A histidine on a β-strand, its ring able both to hydrogen-bond and to pack against neighbours, marks the site on the target, large ribosomal subunit protein bL25 from Candidatus Kaiserbacteria. The binder is a nanobody. Every structure and outcome here is a computational prediction, not a measurement.

Target sequence: MKSVKNTIYFISVFSMTITLEALPRVVKSNEARRLRRAGRVPAIVYGRTQSPTTISVEGAAFSKVLKEAGESTVVELSVNGTKMPTLVHALAHSALDNSFEHIDFLVVDATQKVQVDVPIIFVGEAPAEKLGVITKVLHEIHVEALPADLPHDITVDLSSLIDLTSNIRVKDLVAPQGVVFLHDPEQVVVAVTAQAEEEETPVAESQPEPELATNKKKETSETPA

Starting nanobody: QVQLQESGGGLVQAGGSLRLSCAASGSFSRVPDMGWYRQAPGKQRELVAAISSNRIIEYANSVKGRFTISRDNAANTVYLQMNSLKPEDTAVYYCNVIVLRYDGDVGEYWGQGTQVTVSS

The predicted pose of the binder on its target:
């Protein structure tokens, strides 16, 4: 009898979805600038069942969709009367006035799970930072979920890192409803590592290969050919 | 100017494995979307697996659990690891690359295809 709950859940999600009208376009010189001046945003719609199609949408209508639905919510895109469920895959903004420059819409099947890398947002301050180095091993988490259940990010609070033995592993994270983490549960997300000796000189700084020869001069000029 | 070099196809017995690769050459300002499609004789081309620029991955139901898509962004190369192959997986497999530009321009590129044949 689980199907009744699922039906109600789906209805709630779609009843809040906004349809966004789009017009096909042909990309040519200066067309994108003309579109933006006319209040339209150039975009592309593409997906597994949708060949990439260049379109435009009205900027004001799109702004309203973002305010009400956010980027992780299904947007029903209407192109020449054909409606497609999509996710806002990417947004580009003008560096000058922060208006929308381009939108990527990815066509999805709202009833099929997808696998997505979701960024991790680290918040808070780790008390162990006074004792050692905080090492962020993962910056993203690979998840599987229905498009409507996809989180925009996963927040990891560093305040639980209180001593040199502290770490946070994937098993320690709480998955949002409908989301499955596709990692080894023992995978480390963030850890505290003991202070290395006084080699505060960044190892990354030495990547030009200068310390391949310890304590020598850079005039290893007779370095073999 | 994006060129695709596909490799890894061939003949294999049922239950066997193959790994397809597709290297995209060209200048990319954004990480491209990449994927694999296949077409059996007399059938329409169908999606096998896709991986978007922000790492959204989709699989056809018929291959989920058996095939794995992955990518090497430094090499602009997409891979398809095909395990537990079945005769119905026999098809020409095509690499698909979608290049998105920040100004709204788009390019879609297809490989020439590589034959995968699974004998029973």
């Amino acid at each position: 009898m689980k199907s009744v709950k699922n039906t109600i859940y789906f209805i709630s999600v779609f009843s809040m979805t906004i349809t966004l009208e789009a017009l096909p376009r042909v990309v040519k010189s200066n067309e994108a600038r003309r579109l933006r001046r006319a209040g339209r945003v150039p975009a592309i719609v593409y997906g597994r069942t949708q060949s990439p199609t260049t379109i435009s949408v009205e900027g004001a209508a799109f702004s309203k969709v973002l305010k009400e639905a956010g980027e992780s919510t299904v947007v029903e895109l209407s192109v020449n009367g054909t409606k497609m469920p999509t996710l806002v895959h990417a947004l580009a903004h003008s560096a000058l006035d922060n208006s929308f420059e381009h939108i990527d819409f990815l066509v999805v099947d709202a009833t099929q799970k997808v696998q997505v890398d979701v960024p991790i947002i680290f918040v808070g301050e780790a008390p162990a930072e006074k004792l050692g180095v905080i090492t962020k091993v993962l910056h993203e988490i690979h998840v599987e979920a229905l498009p409507a259940d996809l989180p925009h990010d996963i927040t990891v609070d560093l305040s639980s890192l209180i001593d040199l033995t502290s770490n946070i592993r994937v098993k320690d994270l709480v998955a949002p409803q409908g989301v499955v983490f596709l990692h080894d549960p023992e995978q480390v997300v963030v850890a505290v590592t003991a202070q290395a000796e006084e080699e505060e000189t960044p190892v990354a700084e030495s990547q030009p290969e200068p310390e391949l020869a310890t304590n020598k001069k850079k005039e290893t000029s007779e370095t073999p050919a | 100017q994006v060129q695709l070099q596909e490799s890894g196809g061939g003949l294999v017995q049922a239950g066997g494995s193959l790994r397809l690769s597709c290297a995209a050459s060209g200048s990319f300002s954004r990480v491209p979307d990449m994927g694999w499609y296949r077409q059996a004789p007399g059938k329409q081309r169908e999606l096998v697996a896709a991986i978007s620029s922000n790492r959204i991955i989709e699989y056809a139901n018929s291959v989920k659990g058996r095939f794995t898509i992955s990518r090497d962004n430094a090499a602009n190369t997409v891979y398809l690891q095909m395990n537990s192959l079945k005769p119905e997986d026999t098809a020409v497999y095509y690499c698909n690359v979608i290049v998105l530009r920040y100004d709204g321009d788009v390019g879609e590129y297809w490989g020439q295809g590589t034959q995968v044949t699974v004998s029973s």

Numbering runs sequentially along each chain, without an antibody scheme. Each step edits the current lead, meaning the best nanobody so far, and is compared with it.

## Step 1

Problem: What does Tyr59→Gly + Tyr102→Asn, in CDR2 and CDR3 respectively, do to the starting design?

Solution: The pair is predicted to be severely damaging. Tyr59 rests on target Gln115 and Tyr102 on target Ala92, and without these rings no reliable pose emerges. Lost packing is a plausible cause, but neither edit can be blamed alone.

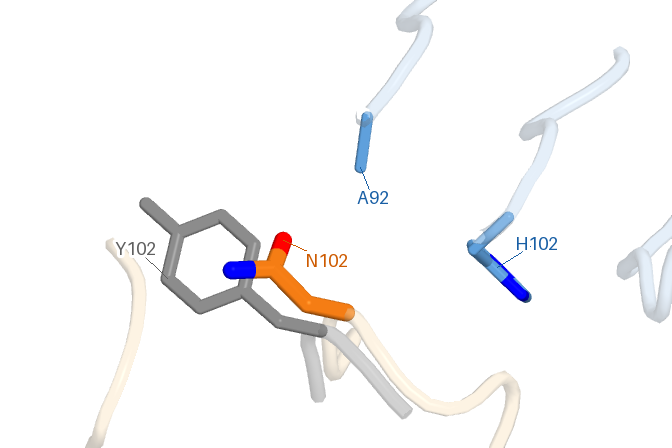
Tyr102→Asn, overlaid on the earlier pose near Ala92 and His102, with the old side chain gray, the new one orange and target residues blue. Throughout, dashed lines are the polar contacts of just the one model drawn; some don't hold up in repeat predictions, and the text doesn't count them.

## Step 2

Problem: How does Ile56→Phe in CDR2 fare?

Solution: The modelled interaction gets much weaker. Ile56 fits against target Leu106 and Val116, whereas the variant has no dependable placement. Phenylalanine is also hydrophobic, so its larger, flatter shape is the likely trouble.

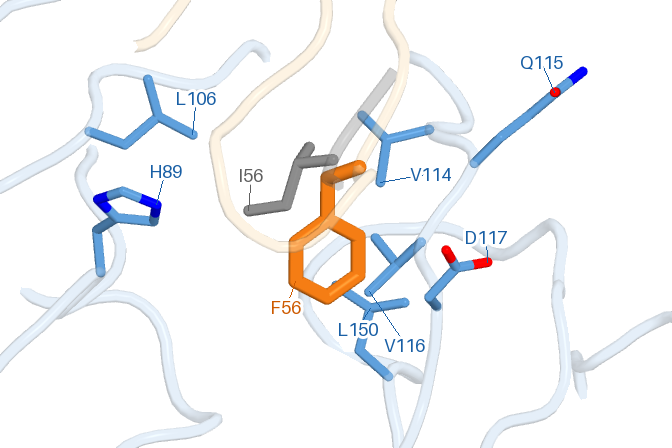
Ile56→Phe, overlaid on the earlier pose near target His89, Leu106 and Val116.

## Step 3

Problem: What about Ile56→Trp?

Solution: This is predicted to be highly damaging, and the pose is again uncertain. Both aromatic results suggest that the spot beside target Leu106 and Val116 suits a compact, branched side chain.

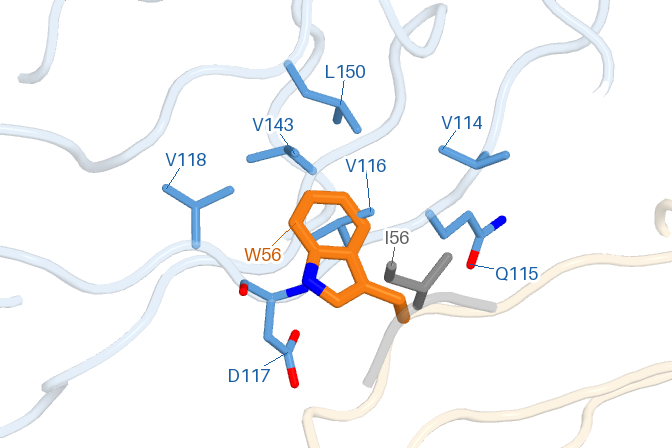
Ile56→Trp, overlaid on the earlier pose near target Val114, Val116 and Val118.

## Step 4

Problem: What follows from Ser53→Asn in CDR2?

Solution: The modelled interaction weakens sharply. Ser53 hydrogen-bonds to target His89, but with asparagine the nanobody finds no convincing position. An amide can form hydrogen bonds too, so the short reach of serine's hydroxyl may be what matters.

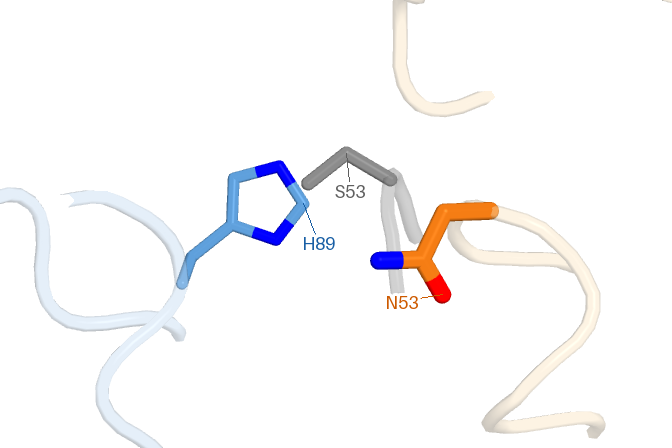
Ser53→Asn beside target His89.

## Step 5

Problem: Does Val31→Ile in CDR1 make a difference?

Solution: It is predicted to be tolerated, with essentially no change. Neither side chain makes lasting contact with the target, so the extra carbon probably has nothing to grip. Val31 stays.

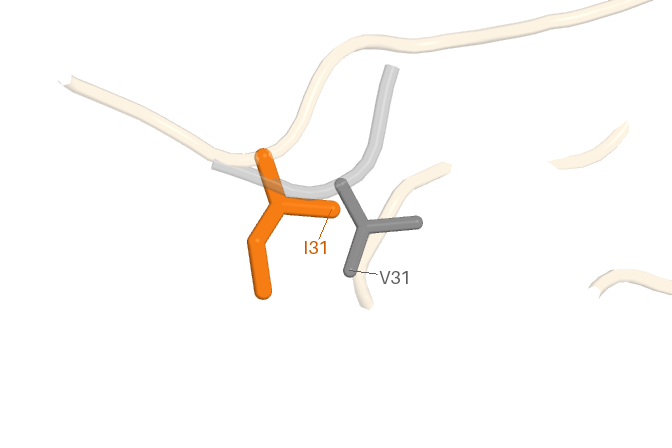
Val31→Ile, with no target residue close enough to draw.

## Step 6

Problem: What is the effect of Asn54→Asp in CDR2?

Solution: Severe damage is predicted. Asn54 both hydrogen-bonds to target His89 and lies against it, while the aspartate variant cannot be placed reliably. The two are nearly the same shape, which points to the new charge or the lost hydrogen-bond donor.

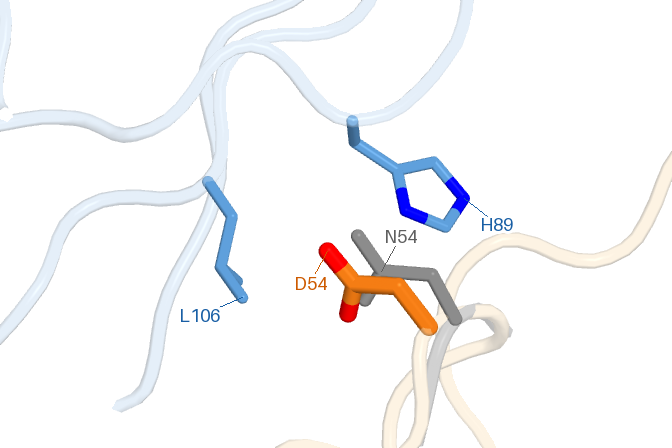
Asn54→Asp near target His89 and Leu106.

## Step 7

Problem: How does the CDR2 pair Ala50→Gln + Asn54→Leu compare with the current lead?

Solution: The modelled interaction is far weaker, with no trustworthy pose. Ala50 touches target Arg48, where glutamine might be crowded, and leucine cannot reproduce the side-chain hydrogen bonding of Asn54 at target His89. Either edit could be responsible.

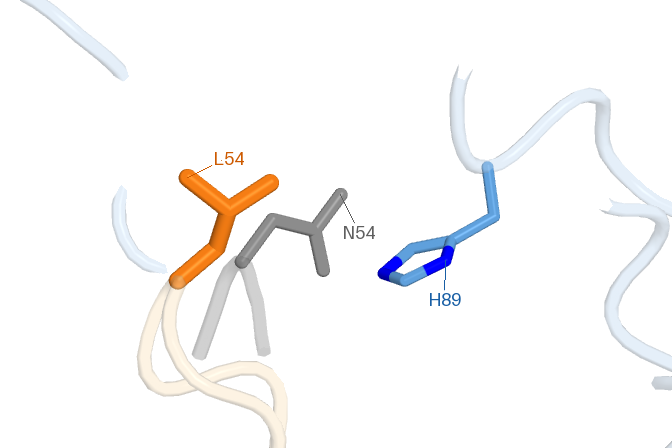
Asn54→Leu, overlaid on the earlier pose beside target His89.

## Step 8

Problem: What happens with Tyr59→Asp in CDR2?

Solution: The edit is predicted to be strongly advantageous. The tyrosine's packing on target Gln115 goes, and Asp59 sits near target Glu144, a like charge that would normally repel it. The pose also shifts, but the local contacts do not explain the gain. This variant becomes the current lead.

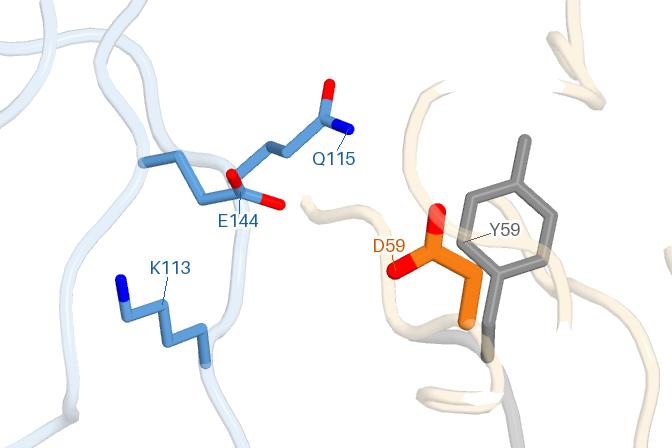
Tyr59→Asp near target Lys113, Gln115 and Glu144.

## Step 9

Problem: What does Tyr102→Phe + Gly104→Ser do in CDR3?

Solution: The modelled interaction gets stronger. In the current lead, the nanobody's Tyr102 lies against target His102 and makes a backbone hydrogen bond to it, while Phe102 has no persistent contact. Gly104 only grazes target Val27 and Thr54, whereas Ser104 forms a backbone hydrogen bond with target Arg25.

The pose moves again: the nanobody's Pro32 gains packing on target Ile44, Asp33 a salt bridge with target Arg48, and Leu100 packing on target His102. These gains may outweigh the losses, though neither edit can take sole credit. Both are carried forward.

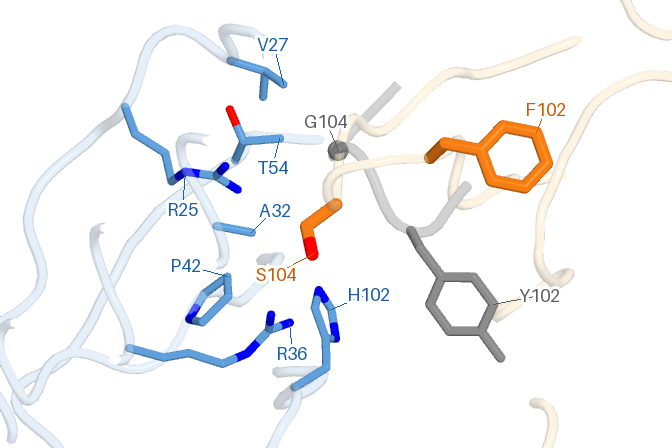
Tyr102→Phe + Gly104→Ser near target Arg25, Val27, Thr54 and His102.

## Step 10

Problem: What results from Pro32→Met + Ser104→Gly, in CDR1 and CDR3 respectively?

Solution: This combination is predicted to be advantageous. Pro32 touches target Ile44 and Asp104, and the longer, flexible Met32 keeps both contacts while reaching target Tyr46. Gly104 gives up the hydrogen bond to target Arg25 and merely brushes the surface.

Elsewhere, Ser53 regains its hydrogen bond to target His89, and Val106 loses contact with target Thr53. Fuller hydrophobic packing by methionine is a plausible reason for the gain, but it is not tested alone. Both edits enter the current lead.

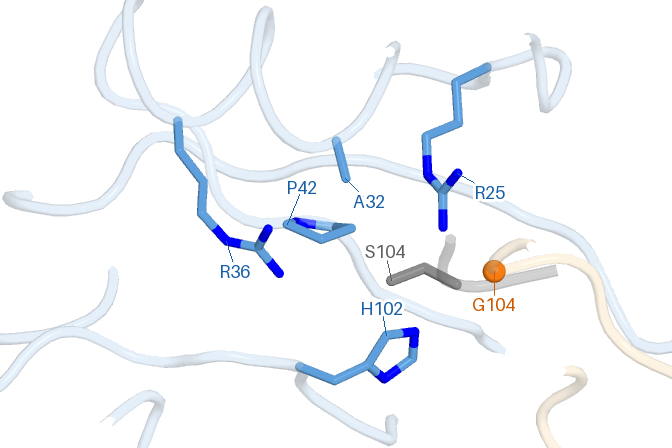
Ser104→Gly near target Arg25, Arg36 and His102.

## Step 11

Problem: What if two starting residues return, with Met32→Pro + Asp59→Tyr?

Solution: The modelled interaction becomes much weaker, and no credible pose remains. The pair removes the methionine that covers target Ile44, Tyr46 and Asp104, along with the aspartate near target Glu144. Their separate costs are unknown.

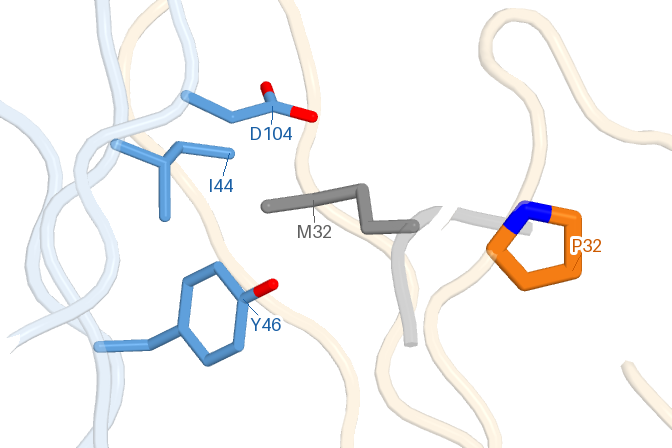
Met32→Pro, overlaid on the earlier pose near target Ile44, Tyr46 and Asp104.

## Step 12

Problem: How does Arg55→Gly + Asp59→Tyr in CDR2 fare?

Solution: It is predicted to be very damaging, leaving the pose unresolved. Arg55 forms a salt bridge with target Asp117 and packs against that residue and target His142. Glycine offers neither charge nor reach, although reversing the favourable edit at position 59 could also account for the loss.

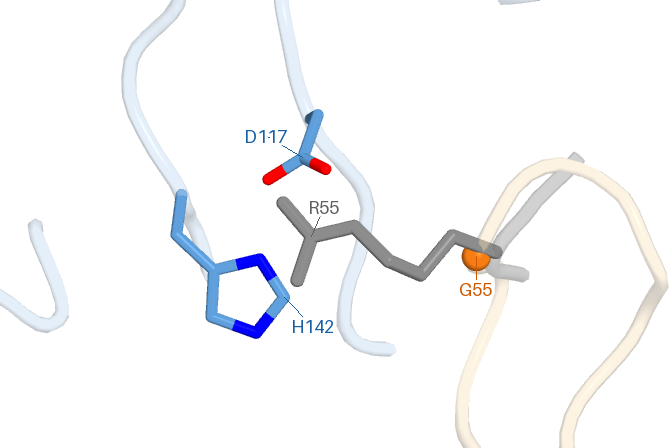
Arg55→Gly near target Asp117 and His142.

## Step 13

Problem: What is expected of Arg55→Pro + Leu100→Met, in CDR2 and CDR3 respectively?

Solution: A large weakening of the modelled interaction follows. Pro55 only skims target Gln115, Val116 and Asp117, and the salt bridge is gone. Ser53 loses its hydrogen bond to target His89, though Ile56 picks up packing on target Val116. Since Met100 rests on target His102 just as leucine does, position 55 is the likelier culprit, but this is an inference.

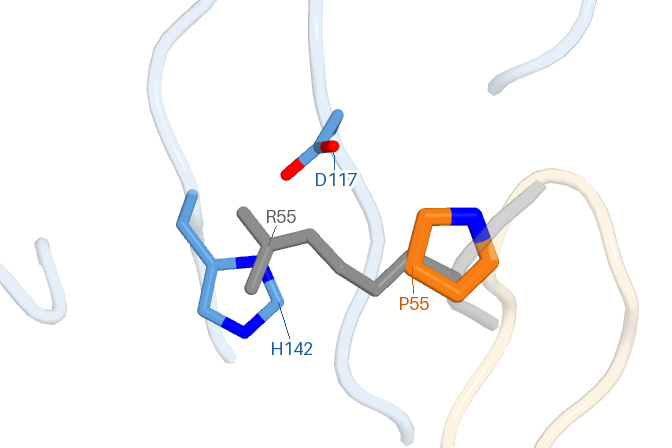
Arg55→Pro near target Asp117 and His142.

## Step 14

Problem: What does Met32→Pro + Arg55→Gly do across CDR1 and CDR2?

Solution: Heavy damage is predicted, with no settled pose. The nanobody loses both the methionine beside target Tyr46 and the arginine that pairs with target Asp117. Every variant lacking Arg55 fares badly, which suggests that it matters, although each carries a second edit.

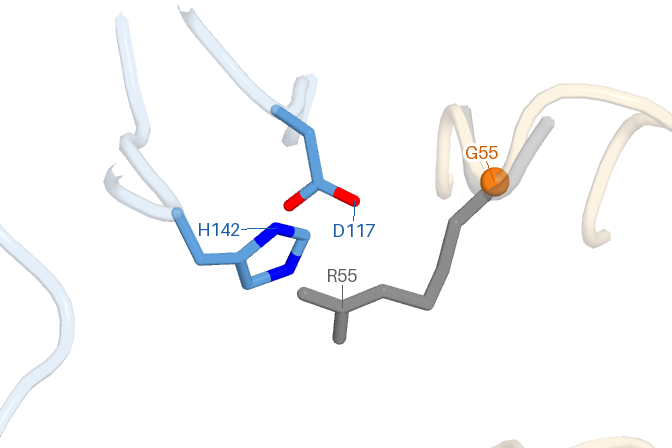
Arg55→Gly, overlaid on the earlier pose near target Asp117 and His142.

## Step 15

Problem: What is the outcome of Asp33→Glu + Asp59→Thr, in CDR1 and CDR2 respectively?

Solution: The modelled interaction gets weaker. Glu33 keeps the salt bridge to target Arg48 and the packing on target Tyr46, but drops the hydrogen bond to that tyrosine, perhaps because it is too long. The nanobody's Arg30 also loses its hydrogen bond to target His102. Thr59 removes the like charge near target Glu144 but makes no stable contact, and either edit may contribute to the decline.

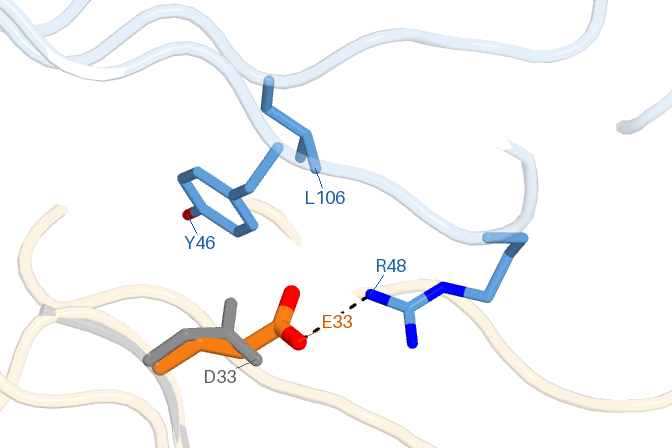
Asp33→Glu near target Tyr46, Arg48 and Leu106.

## Step 16

Problem: How does Ser53→Arg in CDR2 affect the current lead?

Solution: It is predicted to be damaging. Serine's hydrogen bond to target His89 gives way to a glancing contact. As with asparagine, a longer polar side chain seems unable to replace the small hydroxyl, and Ser53 stays.

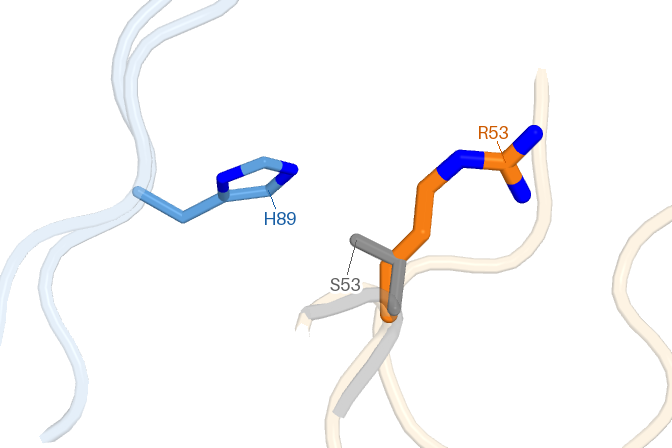
Ser53→Arg beside target His89.

## What this target wants

The best design comes from step 10 and differs from the start by Pro32→Met + Tyr59→Asp + Tyr102→Phe. Its modelled interaction is much stronger than the starting one, and its interface is confidently predicted.

Final nanobody: QVQLQESGGGLVQAGGSLRLSCAASGSFSRVMDMGWYRQAPGKQRELVAAISSNRIIEDANSVKGRFTISRDNAANTVYLQMNSLKPEDTAVYYCNVIVLRFDGDVGEYWGQGTQVTVSS

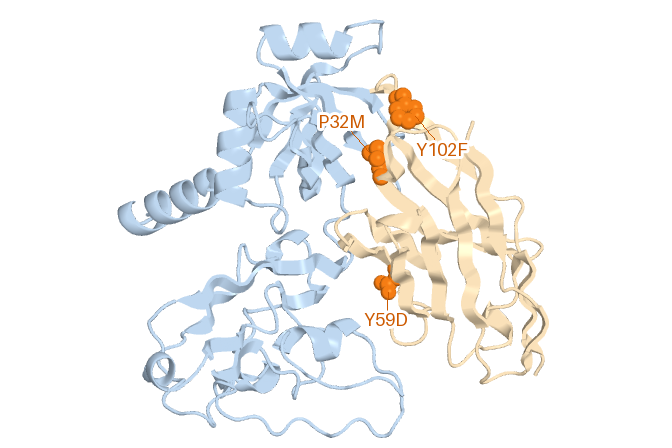
The final complex, with the target pale blue, the nanobody pale orange and side chains that differ from the start as orange spheres.

In CDR2, the predictions favour a small hydroxyl at 53 and a neutral amide at 54, both beside target His89, with Asn54 also hydrogen-bonding to target Glu71. They favour arginine at 55 for target Asp117 and a branched aliphatic residue at 56 for target Leu87 and Leu106. Aspartate is preferred at 59, for reasons the contacts leave open. The backbone of Ile57 pairs with target Gln115, Glu58 forms a salt bridge with target Arg48, and framework Lys64 forms one with target Glu144, though these positions are untested.

In CDR1, the favoured design has a flexible hydrophobic residue at 32 over target Ile44 and Tyr46, a short acid at 33 for target Tyr46 and Arg48, and the unedited Arg30 paired with target Asp104. CDR3 adds aliphatic packing through Ile98, Leu100 and Val106, around target Ile44, Tyr46, Pro52 and His102.

The predictions argue against aromatic rings at 56, longer side chains at 53 and aspartate at 54. On the weaker evidence of paired edits, they also discourage removing Arg55 or Met32 and lengthening Asp33.